A lone histidine, the kind of residue that gives histidine phosphotransfer (HPt) domains their name, sits at the edge of a mostly helical site on the target, an HPt domain-containing protein from Telmatospirillum siberiense. The binder is a 93-residue miniprotein. All structures and binding effects here are predicted by computer, not measured at the bench.

Target sequence: MMKVGQMTSWNSEKILDPGPLTEAFGSIDADARKTLELFLTSTRPLLGALQMKLLTGDLSGAAAAAHSAKGAANVTGAFRLGSLCAEICTLLRQGDGERAQALAIGLPDAFAEVQEAIRRL

Starting binder: SPARAARIKRELKRHYLYVQFLQLLEREGAEALERFIEEVVDAAKDDDDLEEIEKLLRELRVLVSSEVKSPEDKRRLLEKLREAIEEVRRRRA

The predicted pose of the binder on its target:
Amino acid sequence: MMKVGQMTSWNSEKILDPGPLTEAFGSIDADARKTLELFLTSTRPLLGALQMKLLTGDLSGAAAAAHSAKGAANVTGAFRLGSLCAEICTLLRQGDGERAQALAIGLPDAFAEVQEAIRRL
Amino acid sequence: SPARAARIKRELKRHYLYVQFLQLLEREGAEALERFIEEVVDAAKDDDDLEEIEKLLRELRVLVSSEVKSPEDKRRLLEKLREAIEEVRRRRA
């Protein structure tokens, strides 16, 4: 019971909650699916930029990318990815690039989970 | 809710355009970035579009300030962004 620093924050969130889009669009219709596609095609390269900025020590640029990815993820119902980005952003604003880099290792898997969840809709 | 759907679509379009600019910045010169700024402003259809475009342009200003290394290209792009923001604000009035 000694995993205090890793309290199930982002991992306990839903990979994809259809609620936000079904409330907005009425169903996961063609319009909602185009919106999800826009989310995927824009967010994948943004997460790549986030990881590169962390590697090159651009903490302010990385925080901006994490904040943007968090916002897009939360709007679409991708709450696990959004929570992961939120924690990364918080660490970067505190100046903790090392812990932010450690969390960022999970970004590819978190994005892949979202992509797969969207396919199953 | 049609209003909520429209807001979500505009927000994700702004997100998409921000990332498109970031990719162009990494691969293209100032002329391509200037054309992108012009096309985004010209595509605005109504006051809600103009609001989101103004938010985008302010974000792009930050991005240019931090990422563009050529002093000449930086000044050129920041001037273009200033002009675009002024135009968007004028059209919103």

Each variant makes a few swaps in the baseline, the best binder so far. Swapped residues always belong to the binder.

## Variant 1

S1 makes backbone hydrogen bonds to target E23 and A24, Y18 grazes target L46, and V19 rests on target S42, P45 and L46. How do S1H, Y18F and V19T alter the interaction?

Prediction: The interaction is enhanced, and this becomes the baseline. F18 settles against target L46, A64 and S68, T19 hydrogen-bonds to the target S42 backbone, and H1 keeps the bond to A24. Removing one hydroxyl and adding another may match the surface better, though no swap can be credited alone.

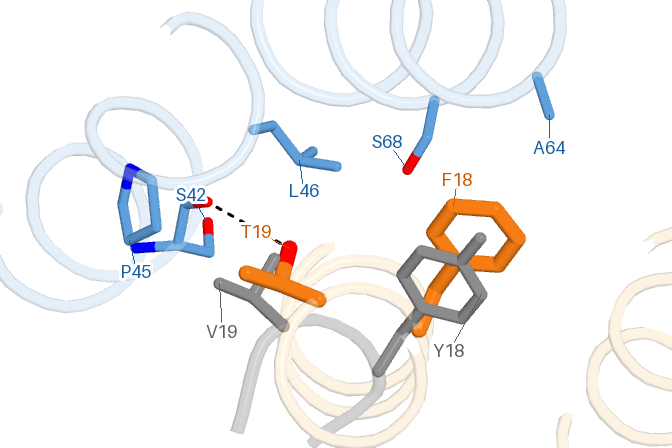
V19T and Y18F, with old side chains gray, new ones orange, and target S42, P45, L46, A64 and S68 blue. These views use one predicted model apiece and draw its polar contacts as dashes; the text follows the consensus of the predictions, so the two can differ.

## Variant 2

A5 lies on target A24 and F25, and L63 skims target A64. E67 forms a salt bridge with target K53 and bonds to the target G61 backbone, close to the like-charged D58. Would A5K, L63I and E67L be worth keeping?

Prediction: No, modelled binding declines. K5 gains a salt bridge with target D31 and I63 meets A64, but L67 gives up its polar links and lies against D58. Setting a hydrocarbon beside that charge may outweigh the gains.

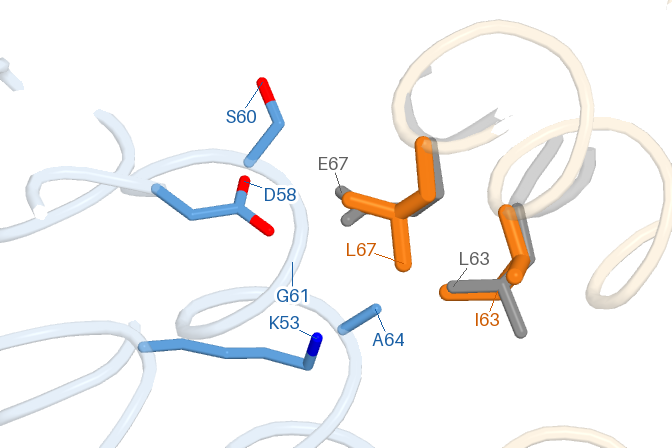
E67L and L63I with target K53, D58, G61 and A64.

## Variant 3

T19 bonds to the target S42 backbone, and E67 pairs with target K53. What happens to predicted affinity with T19Y and E67L?

Prediction: It falls. Y19 still contacts target P45 and L46 but loses the hydrogen bond, while L67 touches only target G61. Either lost polar anchor could be responsible.

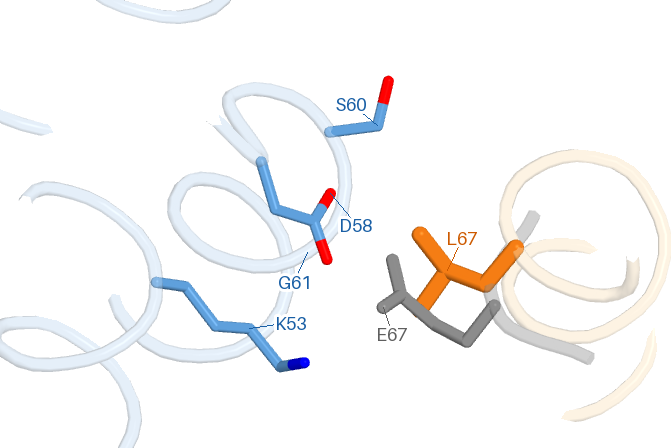
E67L with target K53, D58, S60 and G61.

## Variant 4

A5 contacts target A24 and F25. H15 hydrogen-bonds to the side chain and backbone of target S68 and lies against G71 and A72. How do A5V and H15F affect the interaction?

Prediction: The modelled interaction is diminished. Both new residues keep the same neighbours, but F15 makes no hydrogen bonds. A wholly nonpolar ring may sit poorly beside the serine, or the branched valine may disfavor the binder's helix.

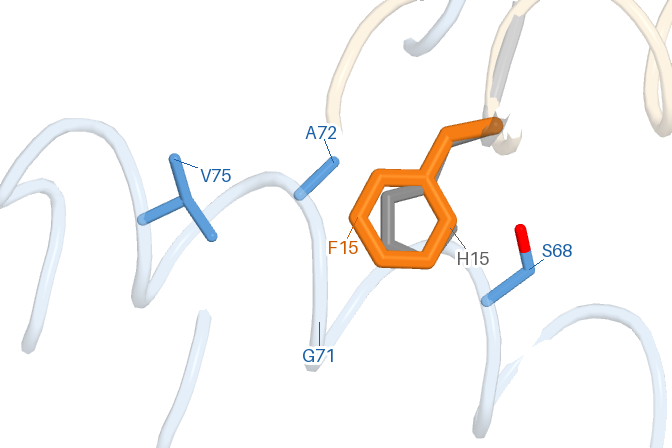
H15F with target S68, G71, A72 and V75.

## Variant 5

L22 leans on target K53, and L63 just reaches target A64. Are L22M and L63T worth adopting?

Prediction: No, computed binding weakens. M22 and T63 make much the same contacts as before, while binder T19 loses touch with target L46. These small shifts do not clearly explain the result.

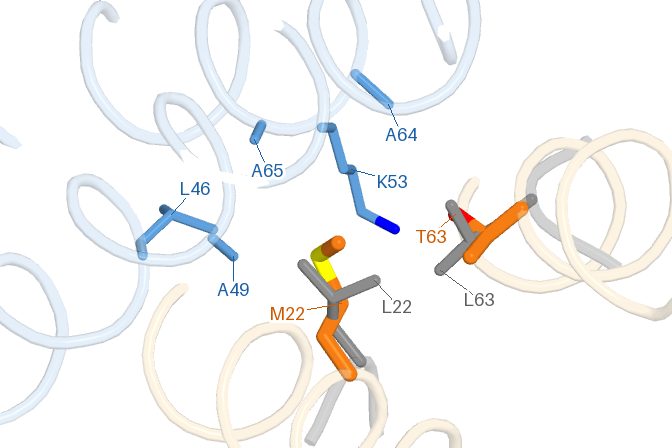
L22M and L63T with target L46, K53 and A64.

## Variant 6

I8 nestles against target L21 and V75, and E67 holds its salt bridge to target K53. How does predicted affinity respond to I8W and E67P?

Prediction: It drops. W8 spreads across target A24, F25, T35, V75 and T76 and bonds to the V75 backbone, but P67 only brushes target D58. Proline removes the salt bridge and may distort the binder's third helix, so the tryptophan's own effect is unknown.

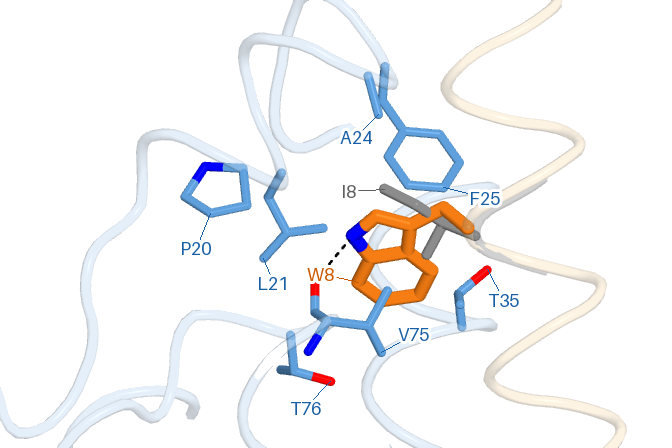
I8W with target L21, A24, F25, T35, V75 and T76.

## Variant 7

L12 sits among target T35, L38, F39, A72, V75 and T76, while Y16 lies on target L38 and S42. What do L12I and Y16H do to the interaction?

Prediction: The modelled interaction strengthens, and both swaps join the baseline. I12 occupies the same largely nonpolar pocket, and H16 keeps L38 while hydrogen-bonding to S42. Binder H15 also gains a bond to target T43. The added polar contacts may be the reason, although isoleucine's shape could contribute.

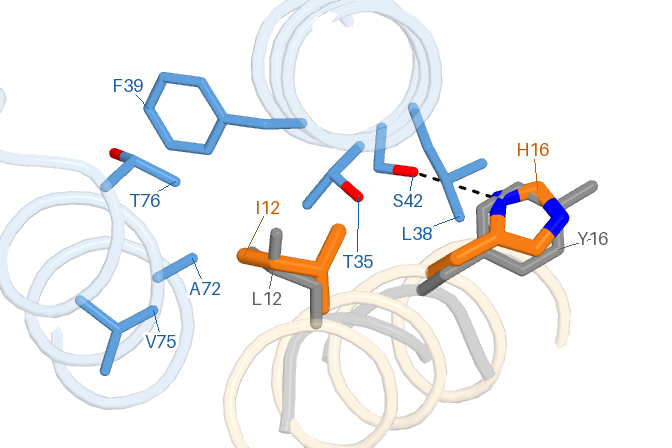
L12I and Y16H with target T35, L38, F39, S42 and V75.

## Variant 8

I12 fills the pocket around target L38 and F39, and E67 pairs with target K53. Would I12L and E67W be worth carrying forward?

Prediction: No, binding is expected to decline. L12 loses contact with L38, and W67 rests on target K53 and G61 without a salt bridge. Bulk probably substitutes poorly for a polar partner there, though the return to leucine may also cost something.

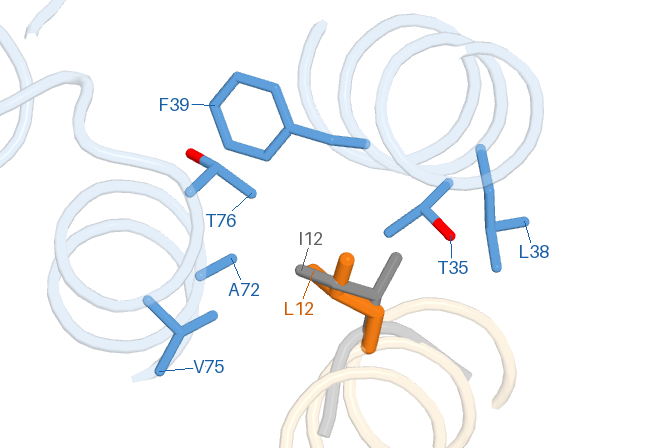
I12L with target T35, L38, F39, A72, V75 and T76.

## Variant 9

A5 touches target A24 and F25, H16 contacts target L38 and bonds to S42, and F18 covers target L46, A64 and S68. Where does predicted affinity go with A5I, H16I and F18R?

Prediction: It falls sharply. The binder can no longer be placed reliably on the target, so there are no new contacts to interpret. Crowding at position 5, a lost hydrogen bond at 16 and a charge at 18 are all possible causes.

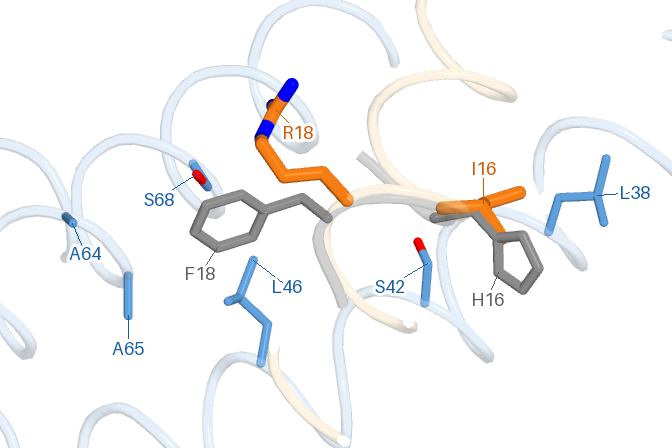
F18R and H16I with target L38, S42, L46, A64 and S68.

## Variant 10

H16 bonds to target S42 beside L38, and F18 lies over target L46, A64 and S68. How do H16R and F18R change the interaction?

Prediction: The computed interaction weakens. R16 keeps only L38, and R18 trades the ring's packing for a hydrogen bond to S68. Binder H15 and T19 lose their bonds to target S68 and S42, respectively. Long, charged side chains seem to disturb this closely fitted region.

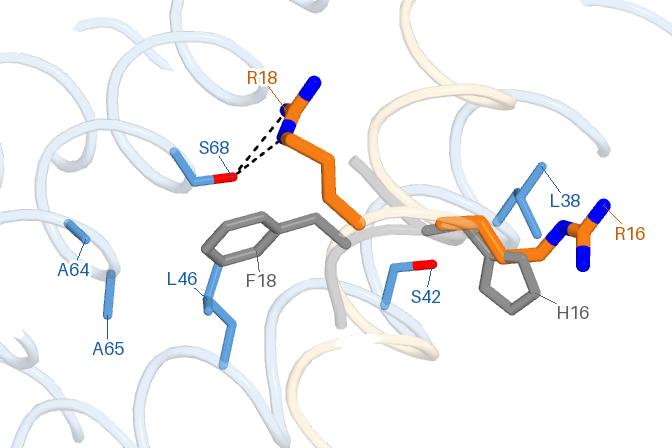
F18R and H16R with target L38, S42, L46, A64 and S68.

## Variant 11

E11 rests on target V75, Q23 grazes target P45, and S66 lightly touches target D58, S60 and G61. Is there reason to keep E11I, Q23M and S66I?

Prediction: Not especially; modelled binding barely changes, and the baseline stays. I11 remains on V75, M23 skims target P45 and A49, and I66 meets S60. Extra hydrophobicity appears to buy little at these edges.

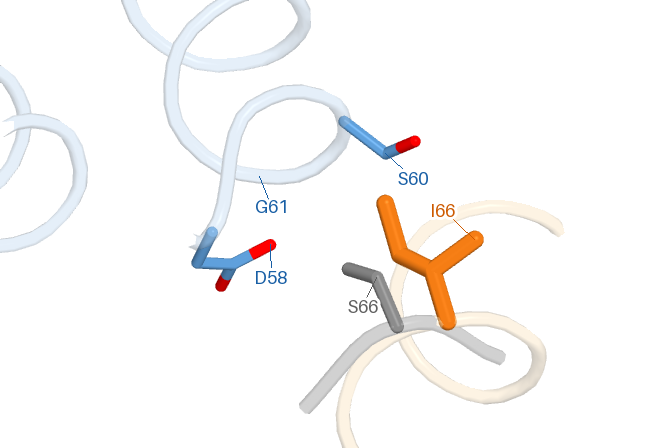
S66I with target D58, S60 and G61.

## Variant 12

E59 just reaches the target's histidine, H67, and V62 brushes target S60 and A64. What do E59D and V62T do to predicted affinity?

Prediction: It holds steady, and the baseline is unchanged. Neither new residue keeps a lasting contact with the target, which suggests that the original glancing contacts contribute little.

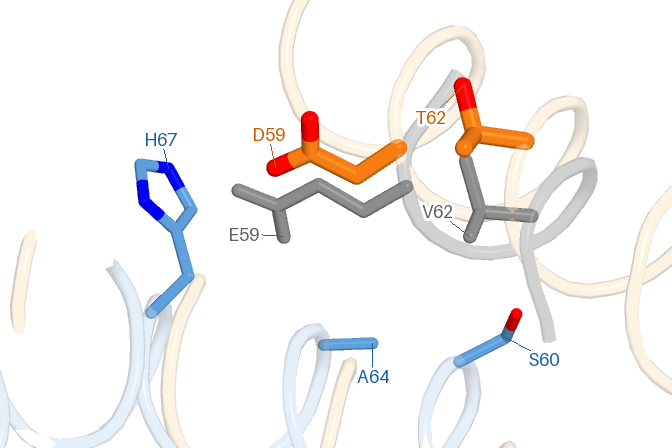
V62T and E59D with target S60, A64 and H67.

## Variant 13

H15 bonds to target T43 and S68 and touches A72, while S66 skirts target D58, S60 and G61. How do H15Y and S66Y alter the interaction?

Prediction: The modelled interaction is essentially unaltered, so neither swap is kept. Y15 lies on target S68, G71 and A72 without histidine's hydrogen bonds, and Y66 leans on S60. Added packing may offset the lost bonds, which are apparently not indispensable.

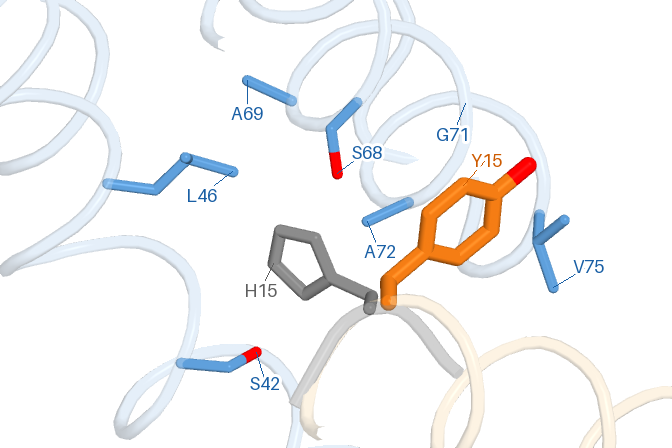
H15Y with target S42, S68, G71 and A72.

## Variant 14

E59 grazes target H67, and E67 pairs with target K53 while sitting near the negative D58. Would E59D and E67S be worth keeping?

Prediction: Yes, computed binding improves, and both enter the baseline. S67 hydrogen-bonds to both K53 and D58, while D59 still hardly reaches H67. Serine probably keeps a polar link while relieving repulsion between the two acids. It is the likelier contributor, though it is not tested alone.

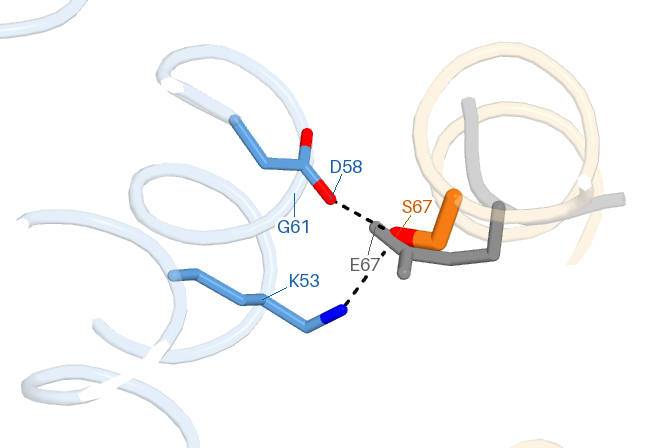
E67S with target K53, D58 and G61.

## Variant 15

H1 makes a backbone bond to target A24, L22 now touches target A49, and E79 has no stable target contact. How does predicted affinity move with H1S, L22V and E79R?

Prediction: It stays level, and the baseline stands. S1 bonds through its backbone to target E23 and A24, V22 shifts to target L46, and R79 stays out of the interface. Position 22 seems to exchange one small nonpolar contact for another.

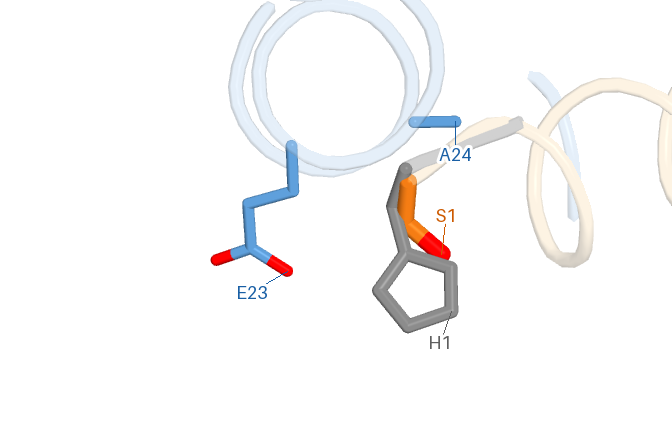
H1S with target E23 and A24.

## Variant 16

H1 bonds backbone to backbone with target A24, and D42 makes no lasting contact with the target. What effect do H1S and D42E have on the interaction?

Prediction: The computed interaction is about the same, and neither swap is adopted. S1 keeps the bond, and E42 finds no target partner. A bond made by the backbone presumably depends little on the side chain.

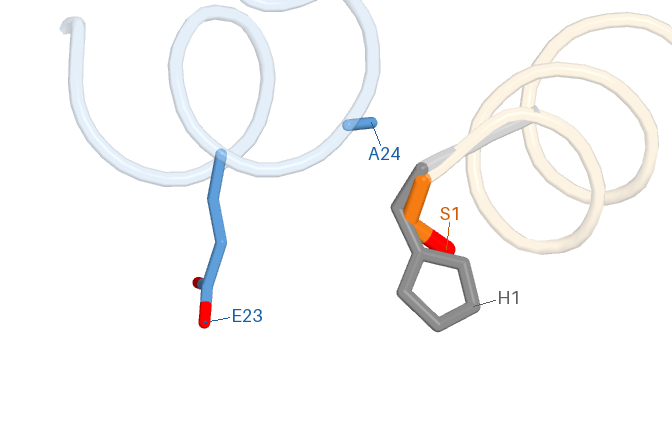
H1S beside target E23 and A24.

## What does this target want from a binder?

The best design is variant 14, which carries S1H, L12I, Y16H, Y18F, V19T, E59D and E67S. It is predicted to bind far better than the starting binder, and its interface is modelled with confidence.

Final binder: HPARAARIKREIKRHHLFTQFLQLLEREGAEALERFIEEVVDAAKDDDDLEEIEKLLRDLRVLVSSSVKSPEDKRRLLEKLREAIEEVRRRRA

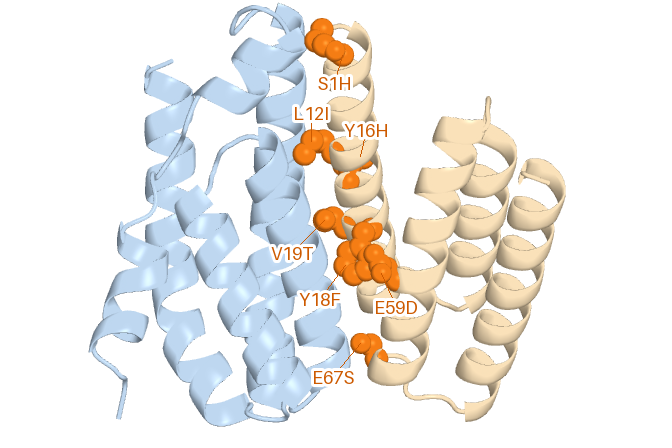
The whole final complex, with the target pale blue, the binder pale orange, and side chains that differ from the start as orange spheres.

The predictions favor an interface carried by the binder's first helix, although swaps made in groups leave each position's share an inference. The nonpolar part uses a small alanine at 5 against target A24 and F25, isoleucine at 8 against target L21 and V75, isoleucine at 12 in the pocket around target F39, and phenylalanine at 18 over target L46 and A64. Among these sit compact hydrogen-bonding residues, H15, H16 and T19, which engage target S42, T43 and S68. Binder R4 and K9 add salt bridges to target E23 and D31, but neither is varied.

On the third helix, the predictions favor a small, neutral, polar residue at 67 that can bond to both target K53 and D58. The swaps tried at 1, 11, 23, 42, 62, 66 and 79 appear to matter little. Every variant with leucine, proline or tryptophan at 67, arginine at 18, or a larger residue at 5 is predicted to bind worse, so these are the choices to avoid.